Recognition of a Pasteurellaceae transcriptional regulator by an antibody Fv

The surface covered by the binder in this study consisted of several helical segments and a short loop, presenting a mixture of nonpolar, polar and charged side chains. It belonged to the anaerobic benzoate catabolism transcriptional regulator from Pasteurellaceae. All structures and binding outcomes described here were computed, and none was measured.

The target sequence, possibly a single domain: MSILVPFKKWNKENGVKDKVEINKQVGASIAKYRKALGLSQAKVAEILGLSNDAISRMERGKIGLNVERLCEFATLFQCRVSDLITDSSLQPSDQIYQLDRLLNQLDDMERKKLILLIEKMIEWKN

The starting Fv: VH: EVQLVQSGAEVKKPGSSVKVSCKASGYTFSKDGISWVRQAPGQGLEWMGEISLKHDSIYYAQKFQGRVTITADESTSTAYMELSSLRSEDTAVYYCARNGDMGVAPLYWGQGTLVTVSS VL: NFMLTQPHSVSESPGKTVTISCTRSSGSIIGLQIQWYQQRPGSAPTTVIYRNDKRLSGVPDRFSGSIDSSSNSASLTISGLKTEDEADYYCQSFDAIADVNVFGGGTKLTVL

A model of the two together, with the target as the first chain:
């Protein structure tokens, strides 16, 4: 059995999305929540102290959001950060929710490496 | 209209468990979160946790972690909150509340279920 | 983590206007969504205001909500005060960092 499957192949087989795809999904969720609440991009920009162009680029996935920015959107929309991450398979646990928040600060390579490290830690523990 | 109907009042002994039900009608159960909030006599509102059926996720306030279990049965449109290892300070009215479509804020409240824990 | 601080009680005469404050302990009130709940004695809470200034369906327009960045607080204002407005009032918001719903301590409104 090969444990050292090439990283790109491993990601495809395990359904891990790249950074661009995650940014587009988060941006789409922001647009969905904003529209559902009847907020214009201009109004959101005003509340968060951002330009209209910045909001538009975030919603289109052209700029990535850090954890602080995600928390600001989640607070504004009165939702959880996991609600903004539409493809997350969050389990009932505060720890899993917190981990998901942190993973969005990592690029695809860093996320995959972290998952591998967690798997190694679990194996080593037993 | 949206209605949340909770199970009736209960009297429990310390160390036992209670399971409160919350039946929803008048909306699509799987789209919203159901929050649980309690209120001890003469006290304020205290959030206990939430189940989000949209995301298949359950969240617990840290104070209740390990003692509270929140579940739901979509086929009956019913959410449940079970609190174990009951103490006298768990005497309270327990409310379920439906969150809004796109948020975590309790918006539509059940009638409340009084749970009395006495020796 | 932040807290929401409310006065313990307020009172006012029928027909007058009362304002109940809700002050955020740390961080800016801007960017929060504040809900307001009314709880009459012996009854479940009911939502009066959501998302700072939106009235839930069926709530009279004499109830209004606002945000004041200079005092870092939200306010519930009830004009044309009626005796049936006598209740406990709670503000609430979501703490996205701590992942919890935060309630104010509540304000008892007495209509004299």
């Amino acid at each position: 059995m090969s444990i050292l499957v090439p990283f790109k192949k491993w990601n495809k087989e395990n359904g891990v999305k790249d950074k661009v795809e995650i940014n587009k999904q988060v941006g789409a969720s922001i647009a969905k929540y904003r529209k559902a609440l009847g907020l214009s991009q201009a109004k959101v920009a005003e509340i968060l102290g951002l330009s209209n162009d910045a909001i538009s680029r975030m919603e289109r996935g052209k700029i990535g959001l850090n954890v602080e920015r995600l928390c600001e959107f989640a607070t504004l929309f009165q939702c959880r950060v996991s609600d903004l991450i539409t493809d997350s398979s969050l389990q009932p646990s505060d720890q899993i929710y917190q981990l998901d928040r942190l993973l969005n600060q990592l690029d695809d390579m860093e996320r995959k490496k972290l998952i591998l490290l967690i798997e190694k830690m679990i194996e080593w523990k037993n | 209209e949206v209605q949340l109907v909770q199970s009736g009042a209960e009297v429990k002994k310390p160390g036992s468990s209670v399971k409160v039900s919350c039946k929803a009608s008048g909306y699509t159960f799987s789209k919203d979160g159901i929050s649980w909030v309690r209120q001890a006599p003469g006290q304020g509102l205290e959030w206990m946790g939430e189940i989000s059926l949209k995301h298949d996720s359950i969240y617990y306030a840290q104070k209740f972690q390990g003692r509270v279990t929140i579940t739901a049965d979509e086929s009956t449109s019913t959410a449940y909150m079970e609190l174990s290892s009951l103490r006298s300070e768990d005497t309270a009215v327990y409310y379920c509340a439906r969150n809004g479509d796109m948020g975590v804020a309790p918006l539509y409240w059940g009638q409340g279920t009084l749970v009395t824990v006495s020796s | 983590n932040f807290m929401l601080t409310q006065p313990h009680s307020v009172s006012e005469s029928p027909g007058k206007t009362v304002t109940i404050s809700c002050t955020r302990s740390s961080g800016s009130i801007i960017g929060l969504q504040i809900q307001w709940y009314q709880q009459r004695p012996g009854s479940a809470p009911t939502t009066v205001i959501y998302r700072n200034d939106k009235r839930l369906s069926g709530v009279p327009d004499r109830f209004s909500g606002s945000i004041d960045s200079s005092s870092n607080s939200a306010s519930l204002t009830i004009s044309g005060l009626k005796t049936e407005d006598e209740a406990d009032y709670y503000c609430q918001s979501f703490d996205a960092i701590a992942d919890v719903n935060v309630f104010g301590g509540g304000t008892k409104l007495t209509v004299l």

Residues were numbered sequentially along each chain. Each trial mutated the best design so far, called the incumbent. The first incumbent, the starting Fv, could not be placed reliably on the target.

1. The predicted outcome of mutating heavy-chain Val104 to His and light-chain Phe94 to Trp was a loss of engagement. The mutations enlarged side chains in the binding loops CDR-H3 and CDR-L3, respectively. Neither design settled into a dependable pose, so contacts could not explain the result, and the starting Fv remained the incumbent.

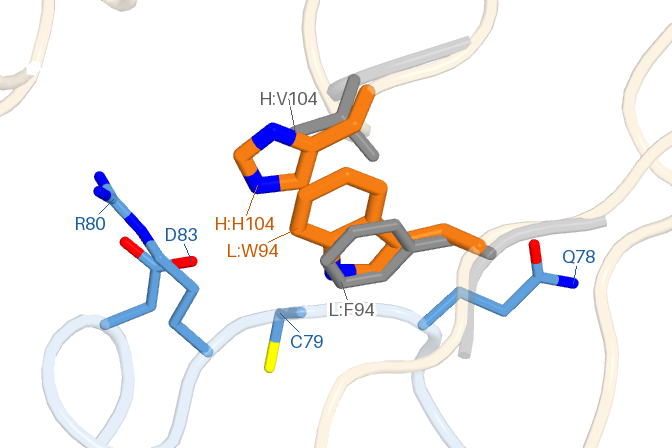
Light-chain Phe94 to Trp and heavy-chain Val104 to His, with old side chains in gray overlaid on new in orange, and target Gln78, Cys79, Arg80 and Asp83 in blue. Only one of the repeated predictions is pictured each time, with dashes for its possible hydrogen bonds; the text counts only contacts that most of the models share.

2. With light-chain Leu32 to Tyr and Gln33 to Val, the binder was predicted to grip the target less well. These CDR-L1 mutations added an aromatic ring and removed an amide. The binding geometry stayed unresolved, leaving the loss unexplained, and both were discarded.

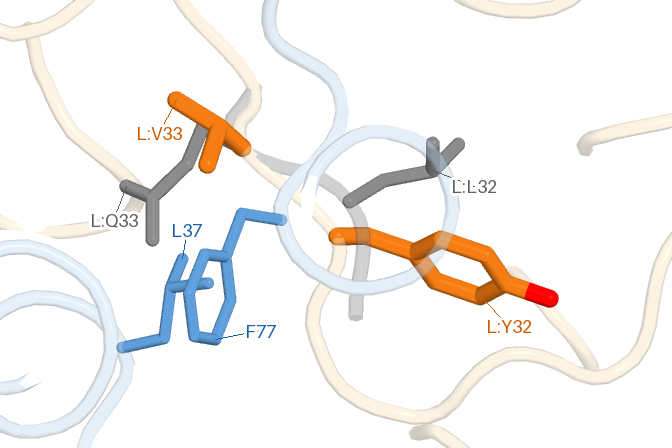
Overlay of light-chain Gln33 to Val and Leu32 to Tyr, with target Leu37 and Phe77.

3. When heavy-chain His55 to Lys and light-chain Gln33 to Leu were introduced, predicted binding improved. A credible pose emerged, in which the CDR-H2 lysine lay against target Asp83 and formed a salt bridge with it, while the CDR-L1 leucine rested on target Leu37 and Gln78. Charge pairing, nonpolar burial or both may have contributed. The pair was carried forward.

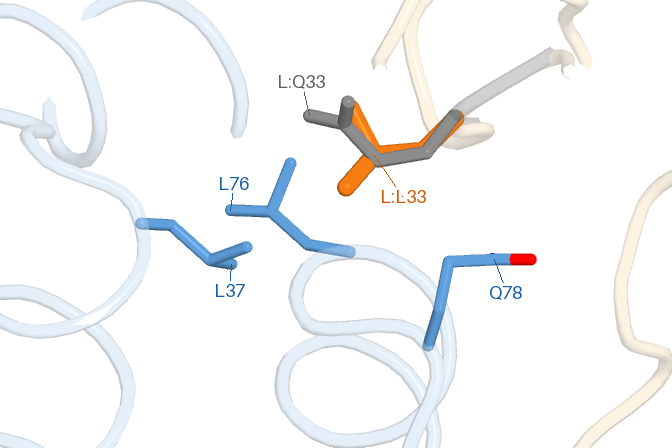
Overlay of light-chain Gln33 to Leu, with target Leu37, Leu76 and Gln78.

4. Taken on its own, heavy-chain Val104 to Gln appeared to disfavor binding in the model. The valine had only grazed target Gln78, Cys79 and Arg80, yet with glutamine the complex lost its defined arrangement. A compact nonpolar group probably suited this loop better than a longer, polar one. Valine was retained.

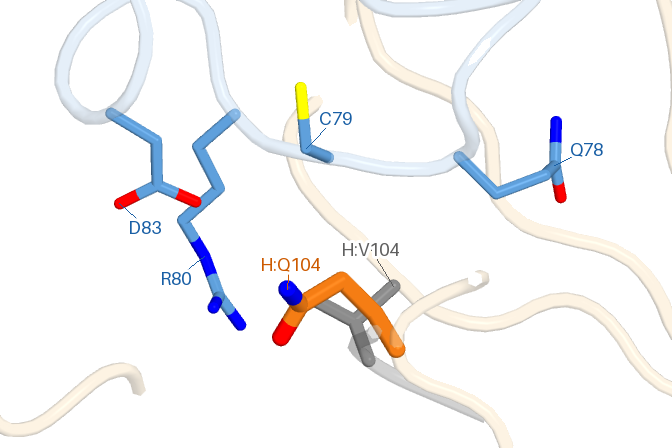
Heavy-chain Val104 to Gln, laid onto the earlier pose, with target Gln78, Cys79, Arg80 and Asp83.

5. Light-chain Ala96 to Phe was strongly unfavorable for predicted binding. The CDR-L3 alanine had nestled against target Ala74 and Thr75, whereas the variant could not be positioned with confidence. The close approach to this helix probably left room for a methyl group but not a ring, and the mutation was dropped.

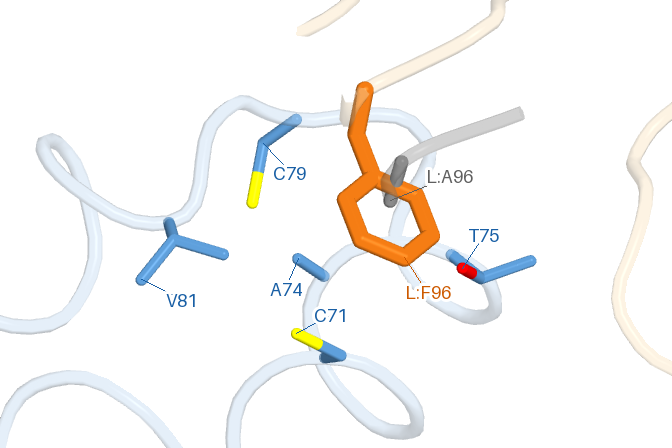
Light-chain Ala96 to Phe, with target Cys71, Ala74, Thr75, Cys79 and Val81.

6. The variant carrying heavy-chain Ala105 to Val and light-chain Leu33 to Gln, modelled with the target, was seemingly a much stronger binder. The CDR-H3 alanine had made no lasting contact, but valine reached target Gln78. The restored glutamine gave up leucine's contact with target Leu37, stayed against Gln78 and hydrogen-bonded to the Leu76 backbone. In the shifted pose, light-chain Gln35 gained a hydrogen bond to target Gln78, while heavy-chain Met102 left target Lys32. Closer engagement of target Gln78 by both chains plausibly explained the gain, though neither mutation could be credited alone. Both were kept.

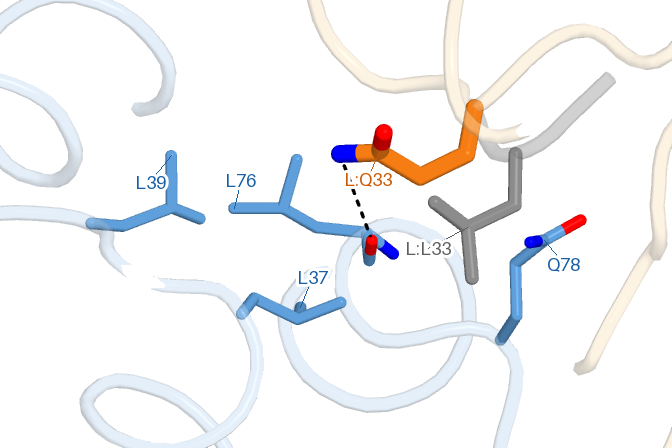
Light-chain Leu33 to Gln, with target Leu37, Leu39, Leu76 and Gln78.

7. The computed outcome of heavy-chain Lys54 to Leu and Met102 to Phe was a loss of engagement. Heavy-chain position 54, in CDR-H2, made no persistent contact in either form. The CDR-H3 methionine had spanned target Tyr33, Ala36 and Leu37, but phenylalanine met only Ala36, and the pose moved. A flexible chain may have followed this helix better than a rigid ring. The incumbent stood.

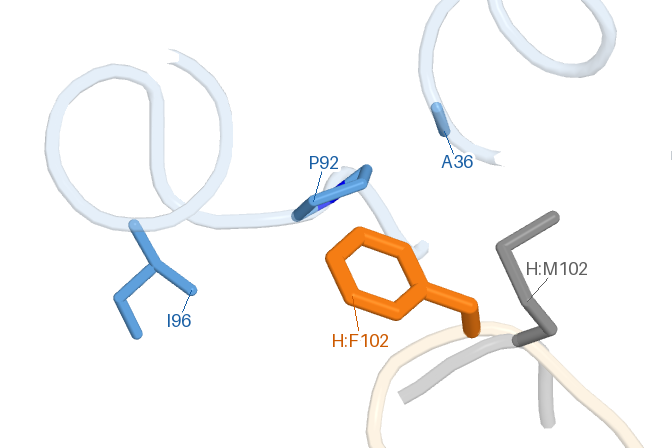
Overlay of heavy-chain Met102 to Phe, with target Ala36, Pro92 and Ile96.

8. With heavy-chain Tyr59 to Glu and light-chain Gln33 to Ser, the binder was expected to grip far less well. The CDR-H2 glutamate still lay against target Arg80 but formed no salt bridge, and serine preserved the contacts with target Leu76 and Gln78. The pose shifted, returning heavy-chain Met102 to target Lys32. These contacts did not explain so large a loss, although the smaller side chains may have buried less surface. Neither was kept.

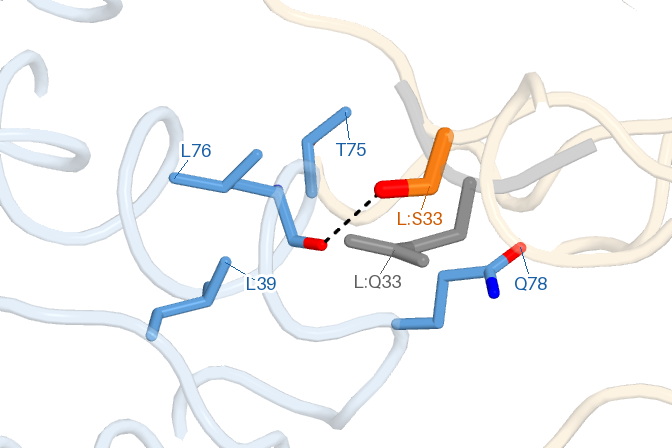
Light-chain Gln33 to Ser, with target Leu39, Thr75, Leu76 and Gln78.

9. When heavy-chain Gly103 to Met was introduced into the incumbent, modelled binding improved. The CDR-H3 glycine had lacked a steady partner, and methionine merely brushed target Gln78. However, heavy-chain Met102 regained target Lys32, and light-chain Gln33 reached target Leu37. The benefit may therefore have been indirect, with the loss of a flexible glycine steadying the loop. This variant became the incumbent.

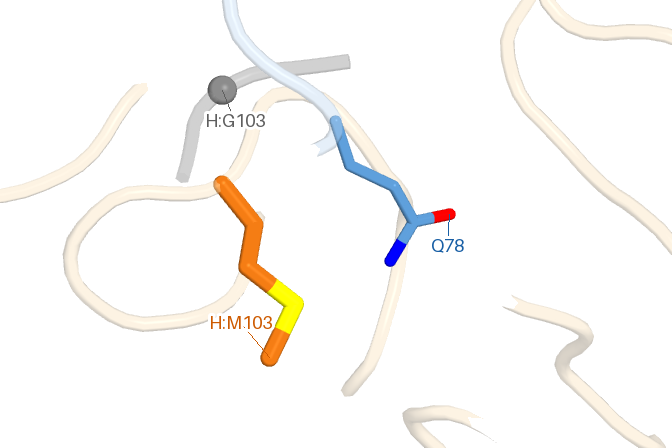
Heavy-chain Gly103 to Met, with target Gln78.

10. Taken together, heavy-chain Glu50 to Lys and Tyr59 to Trp appeared to disfavor predicted binding. The CDR-H2 glutamate had formed a salt bridge with target Arg80, whereas lysine found no stable partner. Tryptophan, like tyrosine, lay against that arginine. The pose shifted, adding hydrogen bonds to target Tyr33 and the Leu37 backbone but parting heavy-chain Val104 from target Arg80. The charge reversal seemed the likelier cause, and both mutations were set aside.

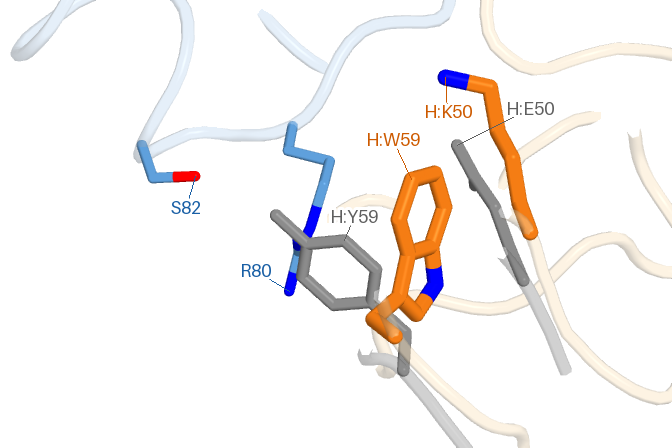
Heavy-chain Tyr59 to Trp and Glu50 to Lys, with target Arg80 and Ser82.

11. Light-chain Asp95 to Asn with Asp99 to Leu was unfavorable for computed binding. Either residue at light-chain position 95 only skimmed target Thr75. Further along CDR-L3, leucine replaced a salt bridge to target Arg80 with simple packing, again suggesting that this arginine was best met by carboxylates. The incumbent was unchanged.

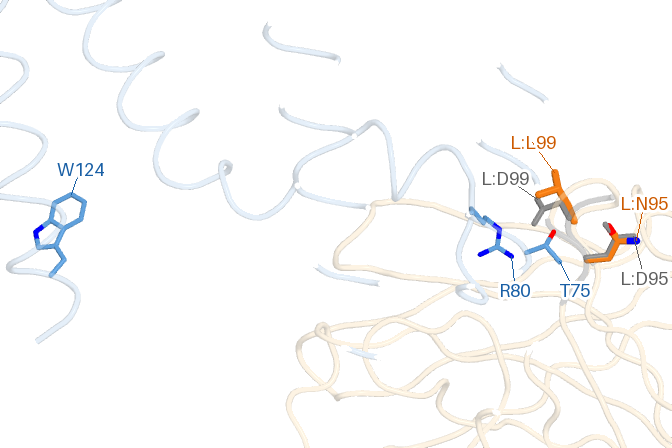
Light-chain Asp99 to Leu and Asp95 to Asn, with target Thr75, Arg80 and Trp124.

12. The light-chain Phe94 to Gln variant, modelled in complex, was seemingly a much weaker binder. The ring had covered target Gln78, Cys79 and Arg80, while glutamine, in an altered pose, offered a hydrogen bond to the Cys79 backbone. That bond apparently could not replace broad aromatic packing, and phenylalanine stayed.

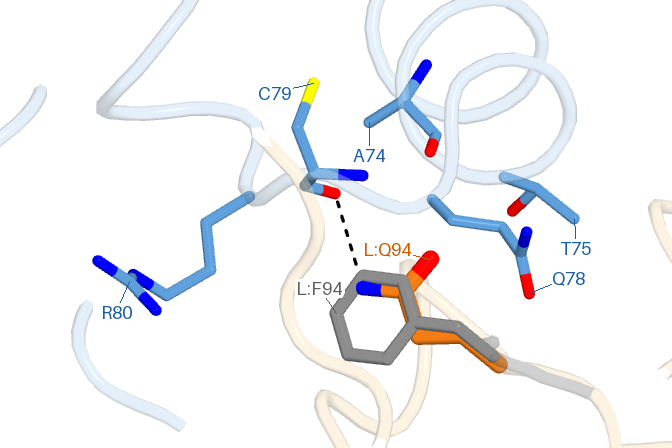
Overlay of light-chain Phe94 to Gln, with target Ala74, Thr75, Gln78, Cys79 and Arg80.

13. The predicted outcome of heavy-chain Val104 to Phe and light-chain Asp99 to Asn was a large loss. Phenylalanine kept the incumbent's backbone hydrogen bond with target Gln78 and its packing against Cys79 and Arg80, and also reached Asp83. Asparagine traded the salt bridge to target Arg80 for hydrogen bonds and packing. The pose moved and, among other rearrangements, light-chain Ala96 lost its backbone hydrogen bond to target Thr75. Added bulk, lost charge or both may have outweighed the new contacts. The pair was rejected.

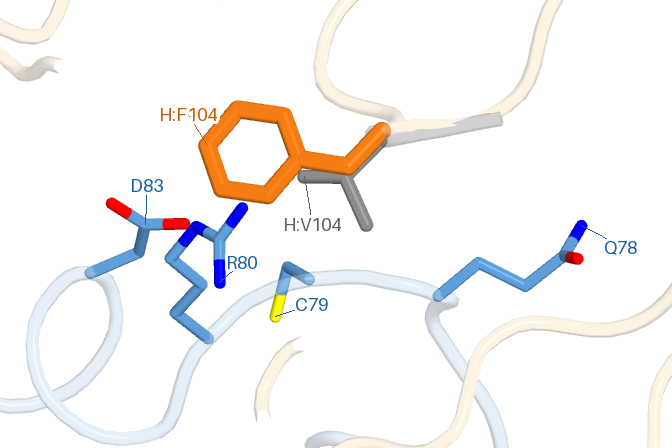
Overlay of heavy-chain Val104 to Phe, with target Gln78, Cys79, Arg80 and Asp83.

14. With light-chain Asp95 to Gly and Ile97 to Val, the binder was predicted to grip about as well as before. Glycine, like aspartate, scarcely met target Thr75, and valine preserved the contact with target Cys71. Light-chain Asp99 added packing against target Arg80. Both CDR-L3 positions seemed to tolerate smaller residues, but the incumbent was kept.

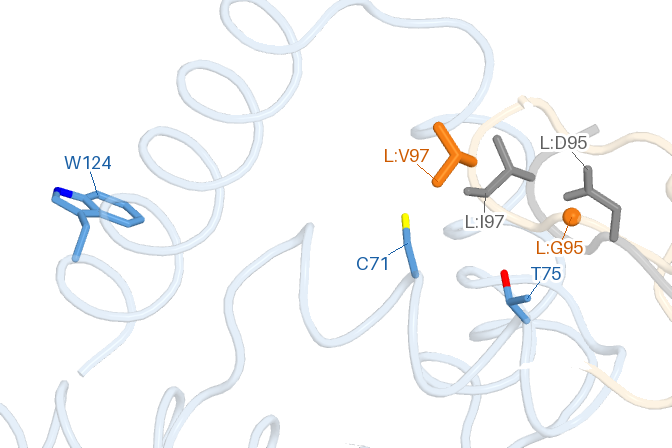
Light-chain Ile97 to Val and Asp95 to Gly, with target Cys71, Thr75 and Trp124.

The best design was that of trial 9, which differed from the start by heavy-chain His55 to Lys, Gly103 to Met and Ala105 to Val. It was predicted to bind far better than the starting Fv, with moderate confidence in the modelled interface.

Its sequence: VH: EVQLVQSGAEVKKPGSSVKVSCKASGYTFSKDGISWVRQAPGQGLEWMGEISLKKDSIYYAQKFQGRVTITADESTSTAYMELSSLRSEDTAVYYCARNGDMMVVPLYWGQGTLVTVSS VL: NFMLTQPHSVSESPGKTVTISCTRSSGSIIGLQIQWYQQRPGSAPTTVIYRNDKRLSGVPDRFSGSIDSSSNSASLTISGLKTEDEADYYCQSFDAIADVNVFGGGTKLTVL

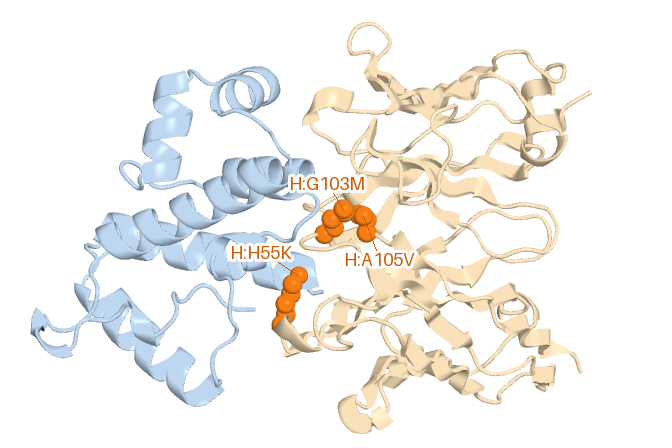
The final complex, with the target in pale blue, the binder in pale orange and side chains differing from the start as orange spheres.

The predictions favored a binder that enclosed the target loop from Gln78 to Arg80. Target Arg80 was best met by carboxylates at heavy-chain Glu50 and light-chain Asp99, with aromatic packing from heavy-chain Tyr59 and light-chain Phe94. Target Gln78 was held by compact heavy-chain Val104 and Val105 and the amides of light-chain Gln33 and Gln35. On the helices, the models favored positive heavy-chain Lys55 opposite target Asp83, small light-chain Ala96 against target Ala74 and Thr75, and flexible heavy-chain Met102 across target Lys32, Tyr33 and Ala36. Methionine was preferred to glycine at heavy-chain position 103.

Single mutations argued against bulk at light-chain Ala96, loss of the ring at light-chain Phe94 and a longer polar residue at heavy-chain Val104. Paired mutations argued, less directly, against rings at heavy-chain positions 102 and 104, and against removing either negative charge beside target Arg80.